KhpA is a bacterial RNA-binding protein. The site used here was a largely helical surface, where leucine, isoleucine and alanine side chains formed a nonpolar patch among polar and charged residues. The binder was a nanobody. All structures and changes in binding described below came from computation, and however reasonable they look, none was measured.

Target sequence: MFKELVEQIAKAIADHPDKVQVTEVVGERTCVLELRVAPEDLGKIIGRQGRTARAIRTILSAAATKQGKRAVLEILE

Starting nanobody: QVQLQESGGGLVQAGGSLRLSCAGSGRMSGLILMAWFRQAPGKEREFVSSITWSRGGAVYRDSVKGRFTIARDNAANAVYLQMNSLKPEDTAVYYCAALVSGEPNAYWGQGTQVTVSS

The two are predicted to dock like this:
Amino acid sequence: MFKELVEQIAKAIADHPDKVQVTEVVGERTCVLELRVAPEDLGKIIGRQGRTARAIRTILSAAATKQGKRAVLEILE
Amino acid sequence: QVQLQESGGGLVQAGGSLRLSCAGSGRMSGLILMAWFRQAPGKEREFVSSITWSRGGAVYRDSVKGRFTIARDNAANAVYLQMNSLKPEDTAVYYCAALVSGEPNAYWGQGTQVTVSS
Repeated sequence: MFKELVEQIAKAIADHPDKVQVTEVVGERTCVLELRVAPEDLGKIIGRQGRTARAIRTILSAAATKQGKRAVLEILE
Repeated sequence: QVQLQESGGGLVQAGGSLRLSCAGSGRMSGLILMAWFRQAPGKEREFVSSITWSRGGAVYRDSVKGRFTIARDNAANAVYLQMNSLKPEDTAVYYCAALVSGEPNAYWGQGTQVTVSS
């Protein structure tokens, strides 16, 4: 679910949705979502002053609360 | 700058159906995703479904797959949640949320009550 949610959001933003990759790294109480995009899409994902990335993290956090886990988005450069 | 208004909630018997609507207004350029969350009394808010604005791809929580369908109407700036085969555990306030590019917070509606009686 979290991987799919991050994927759909990133693909909706990116000019190169075919280069969106999400890797889920599951820990005991934490799930890390590693997001890779085409280099030219990175600015769109992060947004001015990080605002878009913050909003994505807000939605992801809201989706994760019920499941007793912490979901962390890492946007890899 | 974005206002969301949910409608379509109500009281329905188990096994019944309801269709929720969420109308968006205001600055809608840059809309990435709209989603439905729900919150039952005494419980934390939980994700139900989402749909991306440009691509129409949908995601569902497992417990509603096959029963709920999210749809969008880009011209109306609206999303819908068709809820079939409703169960008492679906009883909650349903909230619409929107993710807008360049906006640091998600936008949330005020919620619409859905009550499923046995």

Residues are numbered sequentially along each chain, without an antibody scheme. At the start, all three of the nanobody's variable loops, CDR1 to CDR3, met the target, as did several framework residues. The starting design served as the initial running best.

The first design combined G57Y, A97N and G102N. Binder Gly57 and Gly102 had hydrogen-bonded through their backbones to target Gln8 and Thr52, respectively, while Ala97 grazed target Ile59. Predicted binding was about unchanged, and the replacements were not kept. Tyr57 rested on Gln8 without the hydrogen bond, and Asn97 lay against Ile59. Asn102 kept its backbone bond, leaned on target Arg48 and bonded to that residue's backbone. The added contacts thus brought no net benefit.

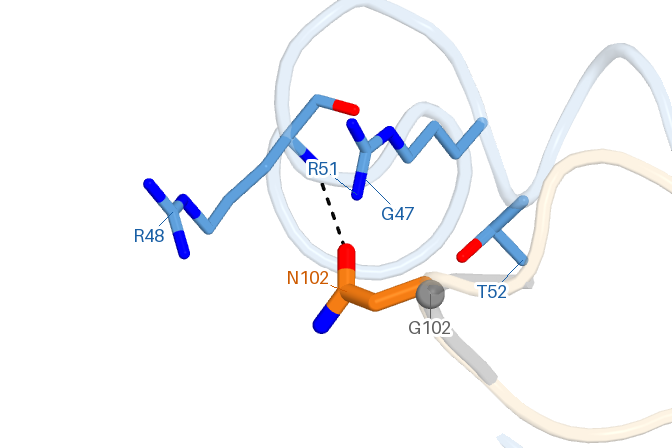
G102N near target Arg48, Arg51 and Thr52, with the old residue in gray, the new one in orange and the target in blue. Only one of the repeated predictions is pictured each time, with dashes for its possible hydrogen bonds; the text follows the consensus of the predictions, so the two can differ.

Next, I32V shortened a CDR1 side chain that lay against target Ile13. The design was level by the score and was set aside. Val32 still reached Ile13, so the missing methyl group was probably dispensable.

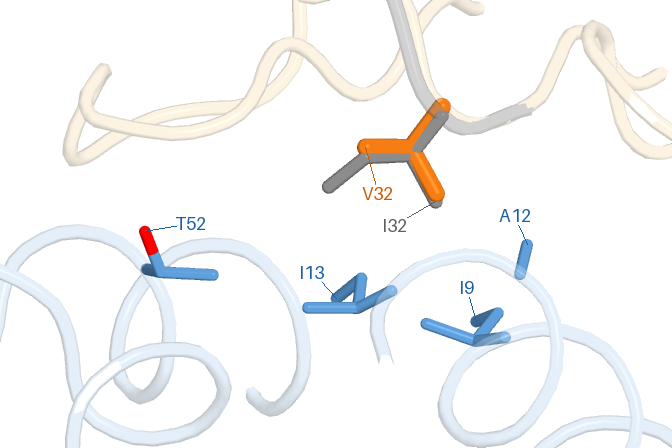
I32V beside target Ile9, Ala12 and Ile13.

E103G removed a CDR3 side chain that only brushed target Arg51 and Ala55. This design was a poorer predicted binder. Gly103 kept those light contacts, but binder Pro104 left Arg51, and binder Glu46 lost its packing and salt bridge with target Lys66. Glycine allows more backbone freedom, which may have loosened the loop and shifted the nanobody.

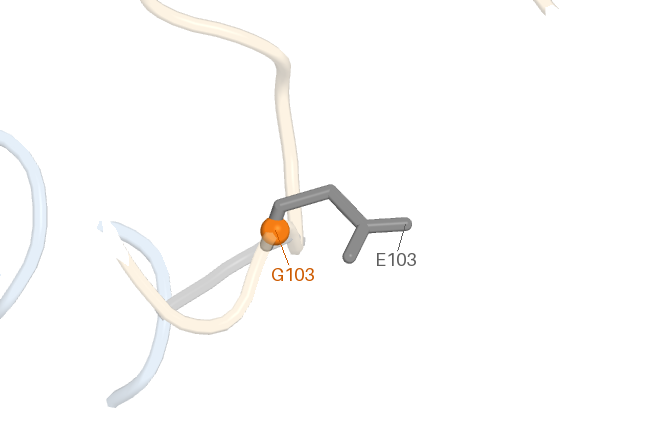
The E103G replacement in the binder.

L99R changed a CDR3 leucine seated against target Ile9, Ala55 and Ile56. The predicted loss was large, and the complex could no longer be modelled reliably. Arginine's long, charged side chain probably could not be accommodated among these nonpolar neighbours.

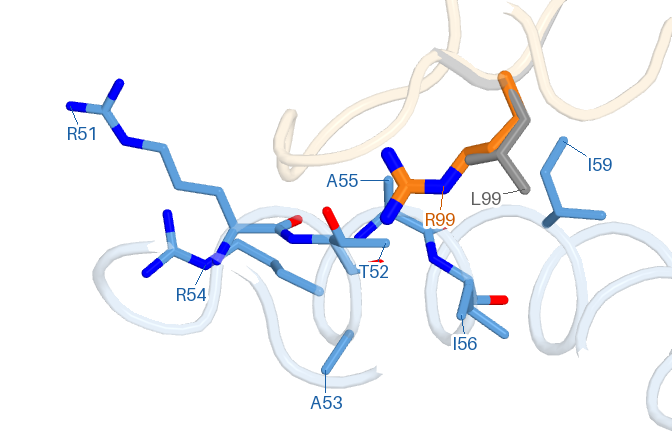
L99R, overlaid on the earlier pose, near target Ala55, Ile56 and Ile59.

S50T, S54H and G57M came together in CDR2. Ser50 and the Gly57 backbone had both hydrogen-bonded to target Gln8, and Ser54 had skimmed target Ala12. The design was far inferior by the score. Thr50 lay against target Leu5, His54 found no steady partner, and Met57 only grazed Gln8. Binder Leu33 also left Gln8, and Glu46 parted from target Lys66. Losing several Gln8 contacts may have mattered, but no single replacement could be blamed.

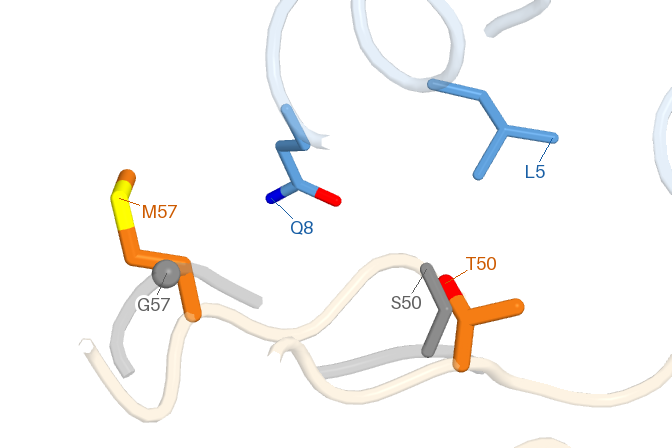
S50T and G57M beside target Leu5 and Gln8.

L33E put an acid in place of a CDR1 leucine that touched target Gln8 and Ile9. It gave a much poorer predicted binder, with no dependable placement on the target. A carboxylate is costly to remove from water, and Ile9 presumably offered nothing in return.

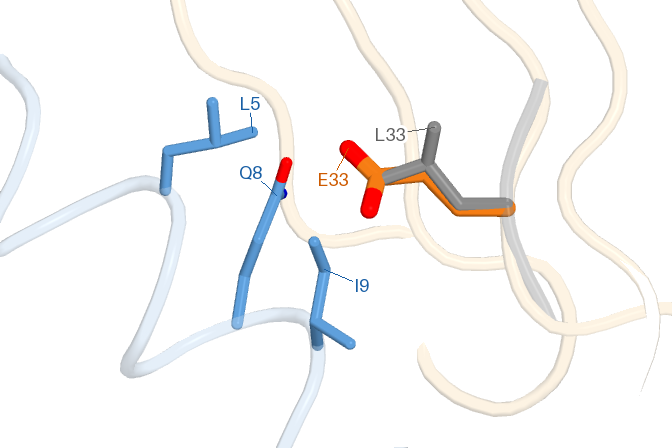
L33E, overlaid on the earlier pose, near target Leu5, Gln8 and Ile9.

I32F brought an aromatic ring to the binder position facing target Ile13. A large predicted loss followed, and the binding arrangement became uncertain. Since valine had been tolerated, the likely problem was too little room for a ring.

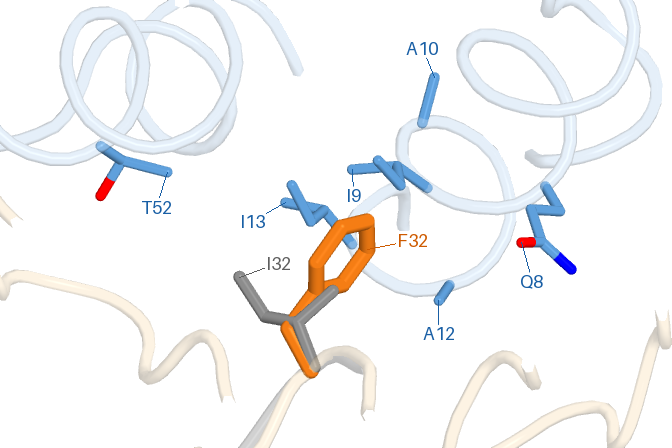
I32F, overlaid on the earlier pose, near target Ile9, Ala12 and Ile13.

S101Q lengthened a CDR3 residue in faint contact with target Thr52. Predicted binding hardly moved, so the starting design remained the running best. Gln101 brushed target Ile13, Lys44 and Thr52, apparently too lightly to matter.

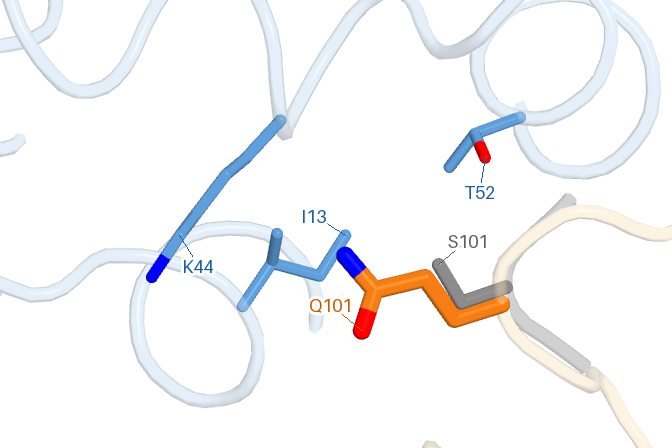
S101Q near target Ile13, Lys44 and Thr52.

Another design joined S50E, G57K and G102N. The first two binder positions had hydrogen-bonded to target Gln8, and the third to target Thr52. By the score it was far inferior, and no reliable complex emerged. Asn102 had appeared earlier in a neutral design, so suspicion fell on the new charges, perhaps Glu50 near the nonpolar patch, though neither was tested alone.

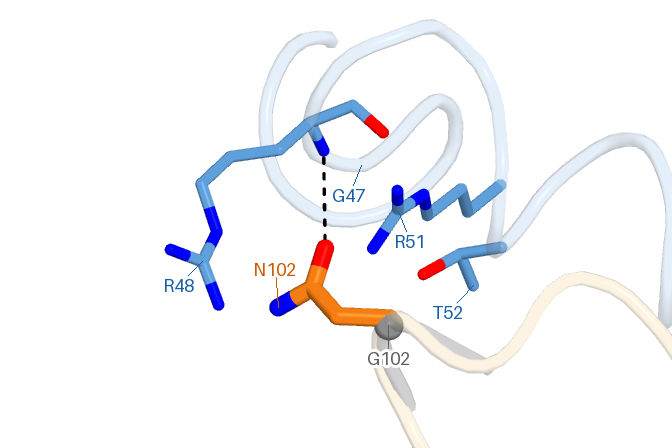
G102N with target Gly47, Arg48, Arg51 and Thr52.

S50F exchanged the binder serine that hydrogen-bonded to target Gln8 for phenylalanine. This was a better predicted binder and became the running best. Phe50 spread across target Leu5, Gln8 and Ile9. Binder Ser54 gained a hydrogen bond to the backbone of target Ala12, binder Arg55 also reached Ala12, and binder Phe37 met target Ile59. In this setting, the gains seemingly outweighed the loss of several contacts, including the Gln8 hydrogen bonds from Ser50 and Gly57.

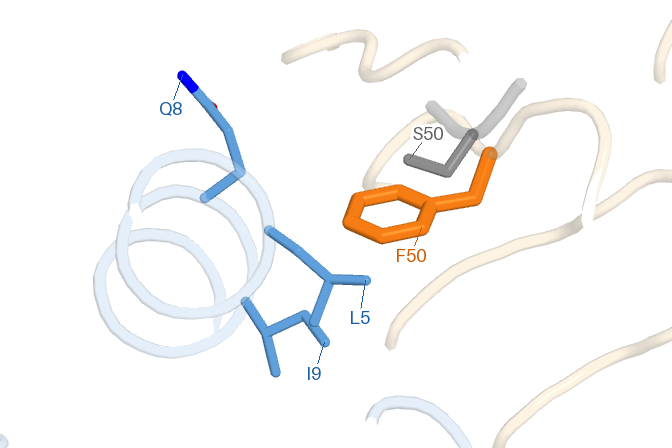
S50F beside target Leu5, Gln8 and Ile9.

On that background, G57S added a small side chain to a binder residue that now only grazed target Gln8. The result was a large predicted loss. Ser57 did hydrogen-bond to Gln8, but binder Arg55, Val59 and Pro104 lost contact with target Ala12, Leu5 and Arg51, respectively. The loop may have rearranged to make the bond. Glycine was not evidently essential, however, since tyrosine had been tolerated in the first combination.

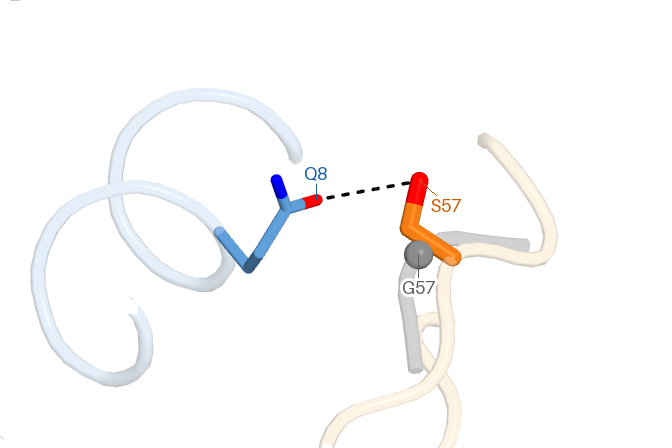
G57S next to target Gln8.

F50S, V100F and N105D were then applied together. Binder Phe50 had covered target Leu5, Gln8 and Ile9, whereas Val100 and Asn105 had no consistent partners. The design was inferior by the score and was dropped. Ser50 and Gly57 regained their bonds to Gln8, while the Ala12 and Ile59 contacts that had arrived with Phe50 disappeared. Phe100 and Asp105 merely skimmed target Ala55 and Thr58. Undoing the earlier packing could explain the result, but the reversion was not separated from the CDR3 changes.

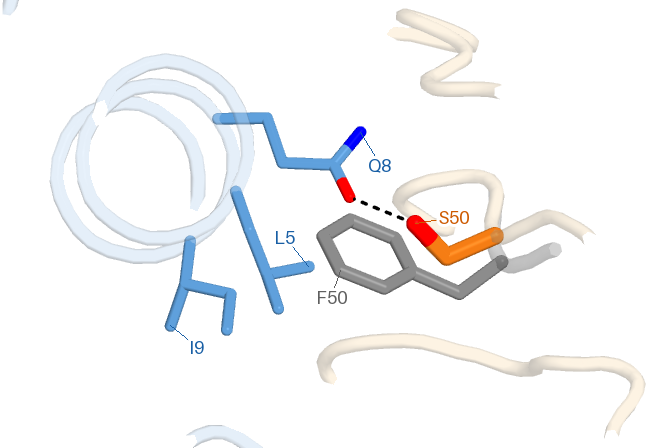
F50S with target Leu5, Gln8 and Ile9.

The next design carried I32V, A58T and A106P. Binder Ile32 had touched target Ile13, Ala58 had brushed target Glu4, and Ala106 by now had no steady contact. A predicted gain made this the running best, with Phe50 still in place. Val32 held on to Ile13, and binder Thr58 lightly met Glu4 and Gln8. Pro106 settled against target Thr58 and Ile59, and binder Leu99 picked up target Ile56, although Arg55 left target Ala12. Proline may have added nonpolar contact while stiffening CDR3, but the credit belonged to the three replacements jointly.

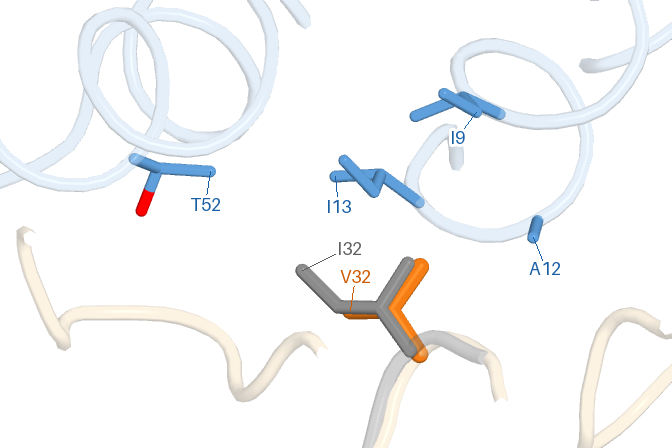
I32V with target Ile9, Ala12, Ile13 and Thr52.

T52S took a methyl group from the binder's own Thr52, a CDR2 residue lying against target Gln8 and Ala12. The design was a much poorer predicted binder. Ser52 lost Gln8 and scarcely reached Ala12, even as binder Phe37 and Phe47 gained contacts with target Ala63 and Leu5. Threonine's branched shape probably filled a space that serine could not.

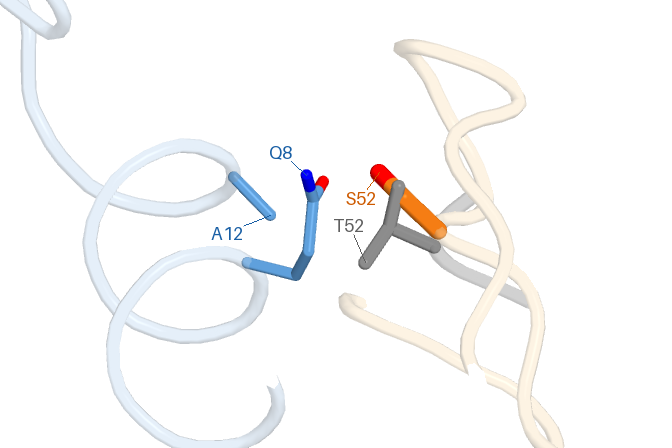
T52S beside target Gln8 and Ala12.

F50S was then made alone, removing the binder's ring from target Leu5, Gln8 and Ile9. This design was superior by the score and became the running best. Ser50 only grazed Leu5, without its former bond to Gln8. However, binder Phe47 now lay on Leu5, Phe37 on target Ala63, and Arg55 again on target Ala12. With Val32, Thr58 and Pro106 present in the binder, the smaller residue may have let its neighbours sit closer. The preference at position 50 evidently depended on the rest of the sequence.

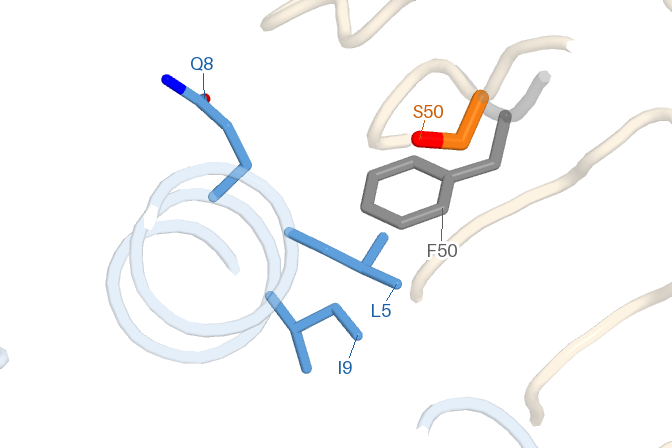
F50S near target Leu5, Gln8 and Ile9.

P104Q replaced a CDR3 proline that rested on target Arg51. There was no appreciable predicted change, and proline stayed. Gln104 touched target Arg51 and Arg54, hydrogen-bonded to Arg54, and made a backbone-to-backbone bond with target Ala55. Competition from water and the loss of proline's rigidity may have offset the new bonds.

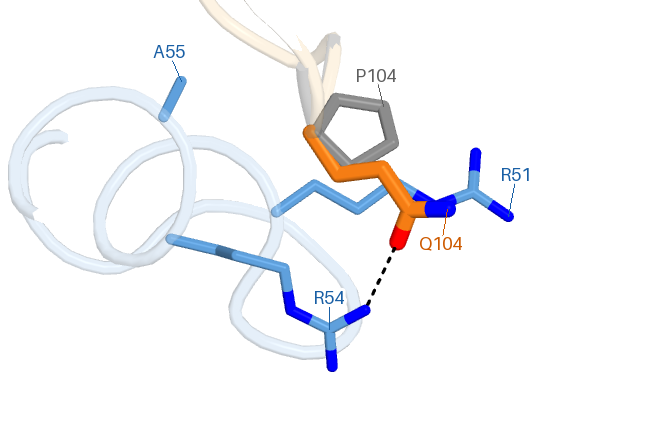
P104Q with target Arg51, Arg54 and Ala55.

The best design overall was the one produced by F50S alone. It differed from the start only by I32V, A58T and A106P, yet it was a far better predicted binder, with a confidently modelled interface.

Final sequence: QVQLQESGGGLVQAGGSLRLSCAGSGRMSGLVLMAWFRQAPGKEREFVSSITWSRGGTVYRDSVKGRFTIARDNAANAVYLQMNSLKPEDTAVYYCAALVSGEPNPYWGQGTQVTVSS

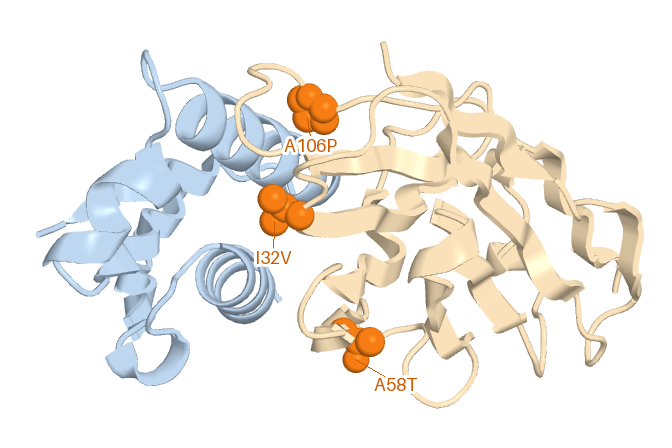
The final complex, with the target in pale blue, the binder in pale orange, and the side chains from I32V, A58T and A106P as orange spheres.

The predictions favored a binder that covered KhpA's helices with closely fitting nonpolar side chains. Binder Leu99 lay on target Ile9, Ala55, Ile56 and Ile59, Leu33 on target Ile9, and valine or isoleucine at position 32 on target Ile13. Pro106, favored together with Val32 and Thr58, covered target Thr58 and Ile59. The framework aromatics Phe37, Phe47 and Trp108, never varied, covered target Met1, Leu5, Ala62 and Ala63 between them. Binder position 52 called for threonine over serine against target Gln8 and Ala12. Hydrogen bonds ran from binder Ser54 to target Ala12 and from Gly102 to target Thr52, while binder Arg55 and Glu46 rested on target Lys11 and Lys66.

The predictions disfavored arginine at binder position 99, glutamate at 33, a bulky ring at 32, glycine at 103 and serine at 57. Position 50 accepted serine or phenylalanine according to context, with serine preferred in the final sequence. Extra hydrogen bonds from side chains at 102 or 104 came with no predicted gain, suggesting that fit over the nonpolar patch counted for more than added polar contacts around it.